Biochemist: The target is a DUF559 domain-containing protein from Cytophagales.

Target sequence: MSQLIHNRKHMEAVRRDLRKGPTDAEARLWERLRNSQLLGRKFRRQHSVGMYVLDFYCPAERLAVEVDGSAHAPAEARQHDAERDATLAQLAIHTLRVTNNEVEMDIDAVLAKIIACFSR

Starting binder sequence: QSAIRKLLALFILFRRHPSSPTVEAVLRAYIRRMKGDPRSRRIARLAEKVLDGRATERDIRVLIRLIRRLQ

Predicted complex (target, then binder):
């Protein structure tokens, strides 16, 4: 019994490490935003505005939340993001951009940033 | 009011991760914004005292009383 338990614990640790691959940061954030659970605000996933698709959008706050795949983006990607954000701002849509790493490492900090963007 | 509900939500997140510099920074920035509005300035100053470890027993009683008005 005891040797079987020890061998199983070693295999469980190995399996657990293998299952710890990259997580979908968008899915993790959605679990905290869905069902109006963040101060009663409804968020929508993959919301279209003109030719842009927003990762998350809150109509009541006119707030877009974008989850980027890299904290170190190429200069062209950063310029494209700035142009996208400016276009959305002309439509009175505020954009909060966070990284996958921020969501994975400290999702409560991401939620705090979102709450701080609420105007009402 | 809405600002106070947001403050409470931020405090709850802070209590879950009190060692998170990012959550504390966001909470402190939000408190600074609230201090600029006369309608929320008093609650913001009390919340700041709590974060700084400077709140007296009276400060805490006043803060609780102000929060209860929202329920």
């Amino acid at each position: 019994m005891s040797q079987l338990i020890h061998n199983r614990k070693h295999m469980e640790a190995v399996r657990r490490d293998l299952r710890k691959g990259p997580t979908d940061a968008e899915a993790r954030l959605w679990e905290r935003l869905r069902n109006s659970q963040l101060l009663g605000r409804k968020f929508r996933r993959q919301h279209s505005v003109g030719m842009y698709v927003l990762d998350f959008y809150c109509p009541a706050e006119r707030l877009a939340v974008e989850v980027d795949g890299s904290a170190h983006a190429p200069a062209e990607a950063r310029q494209h993001d700035a142009e996208r954000d400016a276009t959305l701002a002309q439509l009175a849509i505020h954009t909060l951009r966070v990284t996958n790493n921020e969501v994975e490492m400290d999702i409560d900090a991401v939620l705090a940033k979102i709450i701080a963007c609420f105007s009402r | 009011q809405s600002a106070i509900r947001k403050l409470l939500a931020l405090f709850i997140l802070f209590r879950r991760h009190p060692s998170s510099p990012t959550v504390e920074a966001v909470l402190r920035a939000y408190i600074r914004r609230m201090k600029g509005d006369p309608r929320s300035r008093r609650i913001a100053r009390l919340a700041e005292k709590v974060l700084d470890g400077r709140a007296t027993e009276r400060d805490i009683r006043v803060l609780i009383r102000l929060i209860r008005r929202l329920q």

Structural biologist: Every structure and binding outcome here is computed rather than measured.

Biochemist: Would Thr22→Ala/Val23→Ala/Val26→Asp leave the binder holding the target any differently from the starting design?

Structural biologist: Yes, it is predicted to bind far more weakly. In the binder's second helix, Thr22 and Val23 rest against target Ala109, Val23 also meets Asp108, and Val26 lies against Ala112 and Lys113. The mutant has no reliable bound pose. Trimming two side chains and putting a charge into a packed site probably spoils the fit, though the effects can't be separated.

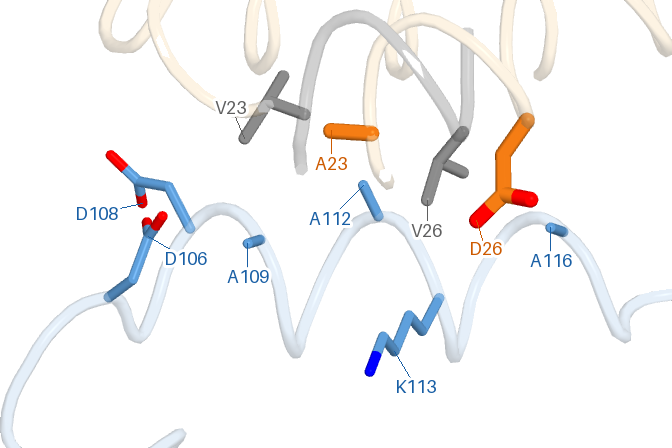
Binder edits Val26→Asp and Val23→Ala, with old side chains in gray, new ones in orange, and target residues including Asp108, Ala109, Ala112 and Lys113 in blue. Throughout, dashed lines are the polar contacts of just the one model drawn; only those that persist from model to model count as bonds in the text.

Biochemist: What about Ala9→Trp in the starting binder? Is it worth it?

Structural biologist: Probably not; binding is predicted to fall. Ala9, in the first helix, sits against target Leu39, and with tryptophan there the binder's placement becomes uncertain. A space that suits a methyl group may be too tight for an indole ring.

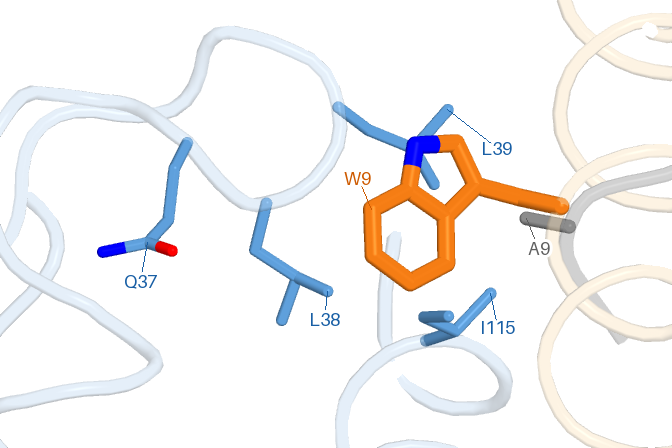
Binder edit Ala9→Trp, with target Gln37, Leu38, Leu39 and Ile115.

Biochemist: Suppose Arg16→Ile is introduced. What happens to binding?

Structural biologist: Predicted binding decreases sharply. Arg16, in the binder's first helix, forms a salt bridge with target Asp108, although it also lies near the like charge of target Arg32. No convincing complex emerges with isoleucine. I'd infer that Asp108 needs a polar partner here, which a hydrocarbon side chain can't supply.

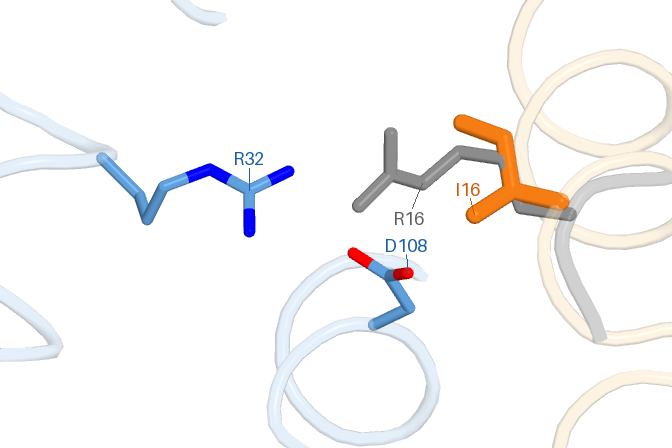
Binder edit Arg16→Ile, with target Arg32 and Asp108.

Biochemist: If the Gly36→Arg/Ile64→Tyr mutant were made, would it lose grip on the target?

Structural biologist: No, its modelled grip stays about the same. Position 36 is in the binder's second helix and 64 in its fourth, and neither keeps contact with the target before or after. Binder Val26 loses touch with target Lys113, apparently at little cost. The starting sequence remains the best design so far.

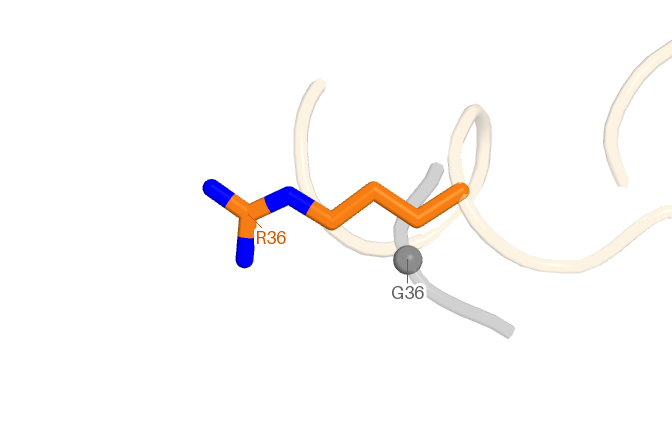
Binder edit Gly36→Arg, with no target residue close enough to show.

Biochemist: How would you categorise Leu13→Phe/Arg33→Met: affinity-enhancing, affinity-reducing or neutral?

Structural biologist: Strongly affinity-reducing, by prediction. Leu13, in the binder's first helix, nestles among target Asp108, Leu111 and Ala112, while Arg33 in its second hydrogen-bonds to the backbone of target Ala116. The mutant can't be placed with confidence. Phenylalanine may crowd its site, and methionine can't donate that hydrogen bond, but the pair doesn't tell us which matters more.

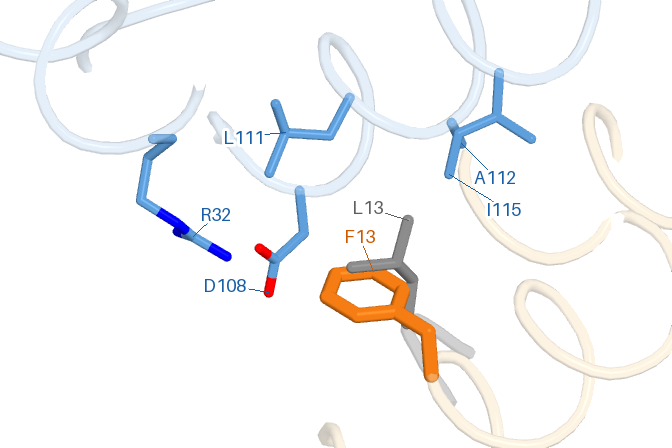
Binder edit Leu13→Phe laid onto the earlier design's pose, with target residues including Asp108, Leu111 and Ala112.

Biochemist: Could Val26→Ile give the binder a tighter hold?

Structural biologist: Yes, a tighter hold is predicted. This second-helix position still lies against target Ala112 and Lys113, and the extra carbon plausibly fills the space better. Elsewhere, binder Arg16 now presses against target Asp108, while binder Ser2 and Arg33 lose their hydrogen bonds to the backbone of target Arg120 and Ala116, respectively. This becomes the best design so far.

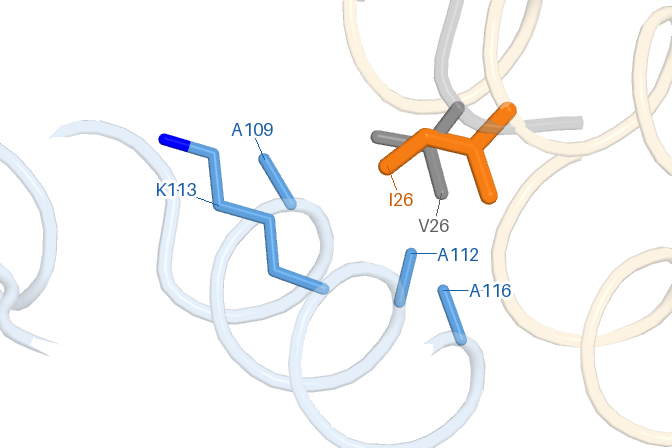
Binder edit Val26→Ile, with target Ala109, Ala112, Lys113 and Ala116.

Biochemist: Would adding Val62→Arg make that design bind any differently?

Structural biologist: Yes, it is expected to bind more weakly, so Val62 stays. Neither side chain at this position in the binder's fourth helix has a lasting contact with the target, so the contacts don't explain the loss.

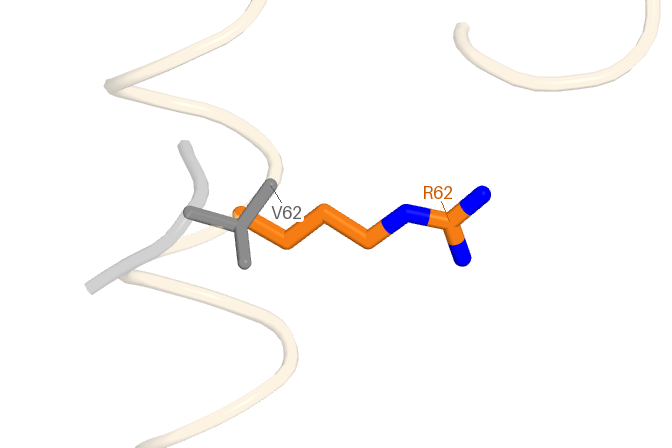
Binder edit Val62→Arg, with no target residue near enough to draw.

Biochemist: Is Leu10→Asn/Leu13→Lys worth making?

Structural biologist: Probably not; binding is predicted to fall steeply. These first-helix leucines form a nonpolar patch on the binder, Leu10 against target Ala112 and Ile115, and Leu13 against Asp108, Leu111 and Ala112. The mutant finds no dependable pose. An amide and a charge likely suit that mostly hydrophobic surface poorly, though neither can be blamed alone.

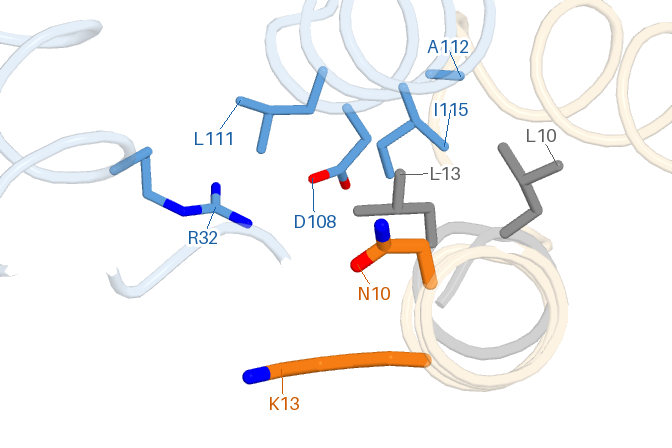
Binder edits Leu10→Asn/Leu13→Lys laid onto the earlier design's pose, with target residues including Leu111, Ala112 and Ile115.

Biochemist: Say Glu24→Arg goes in. What happens to binding?

Structural biologist: Computed binding increases. Position 24, in the binder's second helix, doesn't consistently touch the target with either side chain, but nearby Thr22 gains a contact with target Lys113. The charge reversal may act indirectly, through electrostatics or a small shift of the helix. Arg24 joins Ile26 in the best design so far.

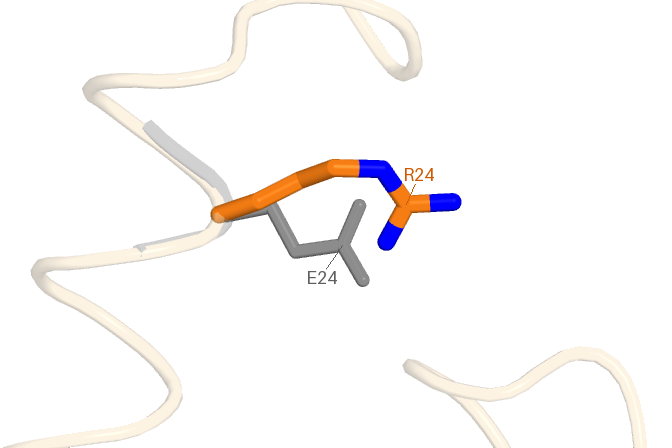
Binder edit Glu24→Arg, with no target residue close enough to appear.

Biochemist: Would a Lys6→Tyr mutant lose grip on the target?

Structural biologist: Yes, its predicted grip loosens greatly. Lys6, in the binder's first helix, lies along target Leu39, Ile115 and Arg120 and hydrogen-bonds to the backbone of Phe118. With tyrosine, the bound arrangement is uncertain. A rigid ring probably can't reproduce the way lysine's flexible chain packs while delivering an amino group to the target backbone.

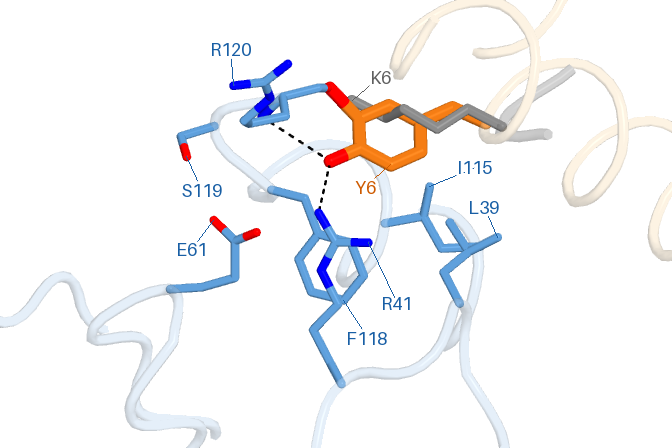
Binder edit Lys6→Tyr, with target residues including Leu39, Ile115, Phe118 and Arg120.

Biochemist: Where does Ser2→Leu fall: enhancing, reducing or neutral?

Structural biologist: Affinity-neutral, as modelled. Ser2, at the start of the binder's first helix, only grazes target Arg120. Leucine makes fuller contact, but packing against the last residue of the target chain seems to add little. The edit isn't carried forward.

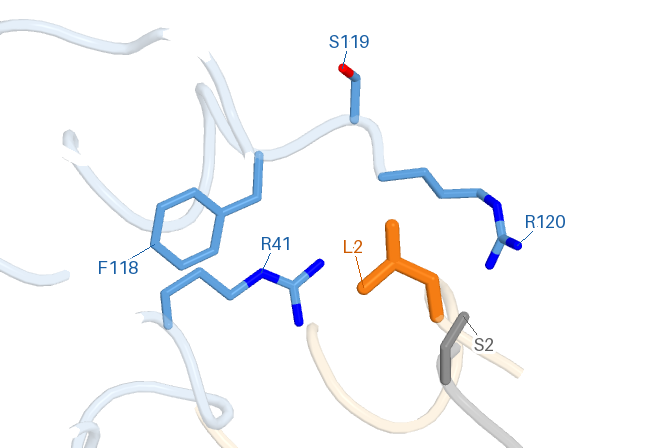
Binder edit Ser2→Leu, with target Arg41, Phe118, Ser119 and Arg120.

Biochemist: Could His17→Asn/Ile60→Ala tighten the binder's hold?

Structural biologist: Yes, the expected hold is tighter. His17, in a binder loop, leans on target Asp106 and hydrogen-bonds to it; asparagine keeps the bond without the packing. Position 60, in the fourth helix, makes no regular target contact either way. A compact donor may suit Asp106, but the contacts don't clearly explain the gain, and either edit could be responsible. Both are kept.

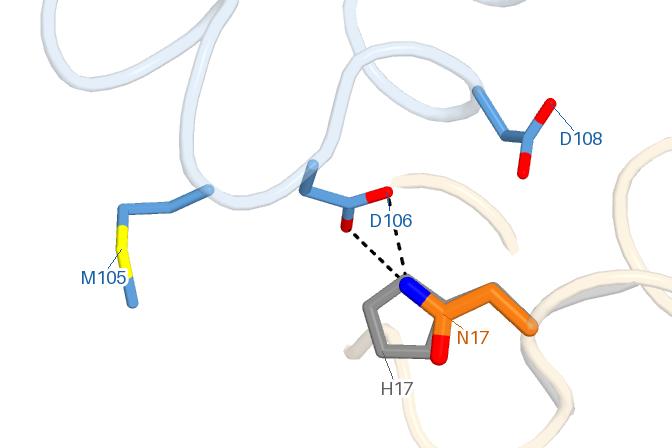
Binder edit His17→Asn, with target Met105, Asp106 and Asp108.

Biochemist: Would Ala3→Leu/Arg16→Asn/Ala47→Ser bind any differently from the best design so far?

Structural biologist: Yes, more strongly, according to the prediction. Binder position 16 trades its salt bridge with target Asp108 for a hydrogen bond, still rests against that residue, and no longer puts a positive charge beside target Arg32. Keeping a polar partner while easing repulsion could explain the gain. Binder positions 3 and 47, in the first and third helices, have no persistent target contact before or after, yet may contribute. All three edits carry forward.

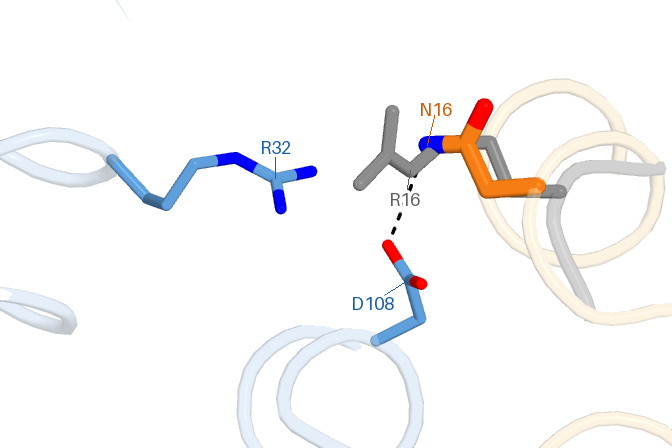
Binder edit Arg16→Asn, with target Arg32 and Asp108.

Biochemist: How about Lys6→Leu? Worth it?

Structural biologist: Probably not; a large drop in binding is predicted. Binder Lys6 now touches target Ile115, Phe118 and Arg120 and hydrogen-bonds to the backbone of the latter two. Leucine meets target Leu39 and Ile115 but makes neither bond. Together with the tyrosine mutant, that suggests hydrophobic bulk can't replace lysine's reach and polar tip.

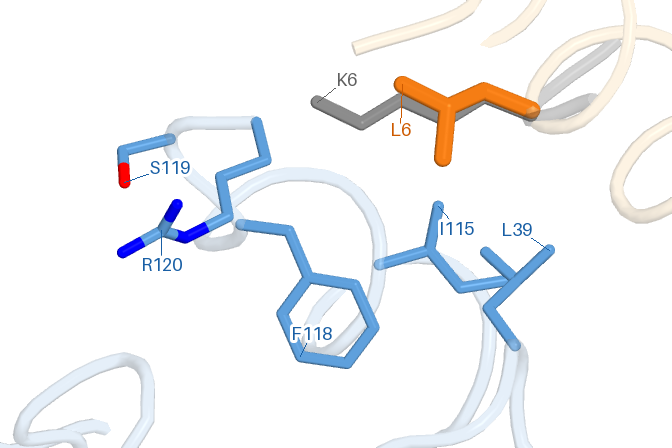
Binder edit Lys6→Leu, with target residues including Leu39, Ile115, Phe118 and Arg120.

Biochemist: What happens if Leu13→Phe is introduced by itself?

Structural biologist: Modelled binding decreases. The ring keeps leucine's contacts with target Asp108, Leu111 and Ala112 and adds Ile115, while binder Lys6 picks up target Leu39 and binder Ile26 picks up Ala116. But binder Ala9, Leu10 and Asn16 lose their packing against target Leu39, Ile115 and Asp108, respectively. The larger side chain seems to fit at its neighbours' expense, and Leu13 stays.

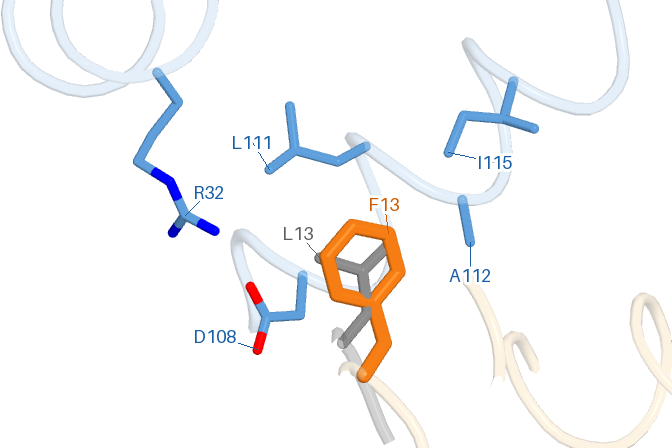
Binder edit Leu13→Phe, with target residues including Asp108, Leu111, Ala112 and Ile115.

Biochemist: If Asn16→Tyr were made, would the binder lose grip?

Structural biologist: Yes, a much looser grip is predicted. Binder Asn16 sits against target Asp108 and hydrogen-bonds to it, whereas tyrosine scarcely brushes it. Binder Asn17 gains contact with Asp108, but Lys6 loses its hydrogen bond to the backbone of target Arg120. The bulky ring probably can't put its hydroxyl where the amide sits, and may unsettle the binder more widely.

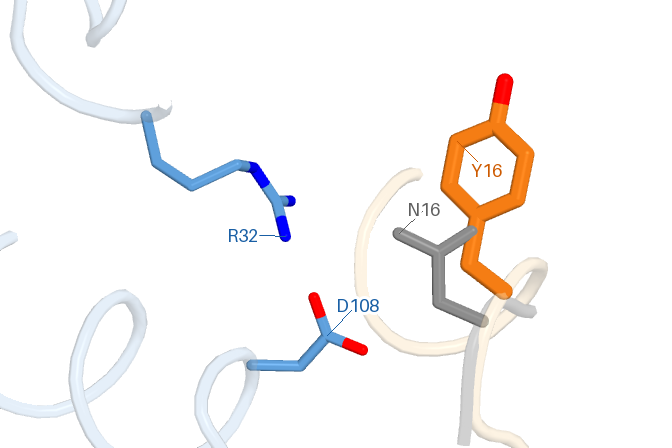
Binder edit Asn16→Tyr, with target Arg32 and Asp108.

Biochemist: Which design is best overall?

Structural biologist: The one carrying Ala3→Leu/Arg16→Asn/His17→Asn/Glu24→Arg/Val26→Ile/Ala47→Ser/Ile60→Ala. It is predicted to bind far better than the start, with a confidently modelled interface.

Its sequence is: QSLIRKLLALFILFRNNPSSPTVRAILRAYIRRMKGDPRSRRIARLSEKVLDGRATERDARVLIRLIRRLQ

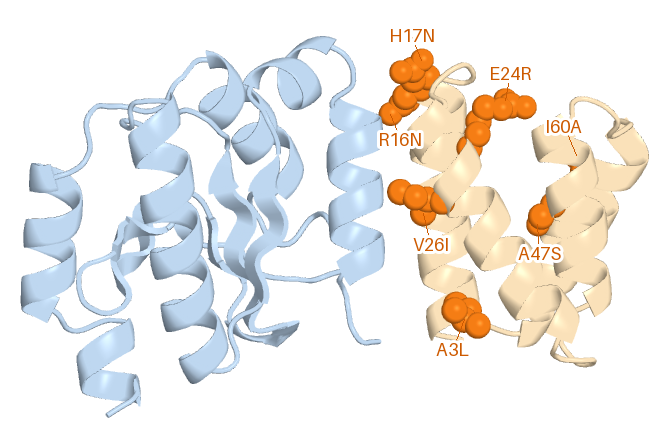
The whole final complex, with the target in pale blue, the binder in pale orange and side chains that differ from the start as orange spheres.

Biochemist: So what does this target want from a binder?

Structural biologist: The predictions favor a closely fitted aliphatic centre against the target helix that runs through Asp108 and Ile115. The binder supplies Leu10 and Leu13 from its first helix, and Val23 and Ile26, flanked by Thr22, from its second, with little Ala9 against target Leu39. Isoleucine does better than valine at 26, whereas tryptophan at 9 and phenylalanine at 13 do worse. Combinations that put polar or charged groups into this centre fare very poorly.

Around it, they favor well-placed hydrogen-bond donors: binder Lys6 for the backbone of target Phe118 and Arg120, Asn16 for target Asp108, and Asn17 and Ser20 for target Asp106. The two asparagines arrive alongside other edits, so their individual benefit is an inference. Avoid leucine or tyrosine at 6, and isoleucine or tyrosine at 16. Binder positions outside the contact surface matter too: arginine improves predicted binding at 24 but weakens it at 62, for reasons the contacts leave open.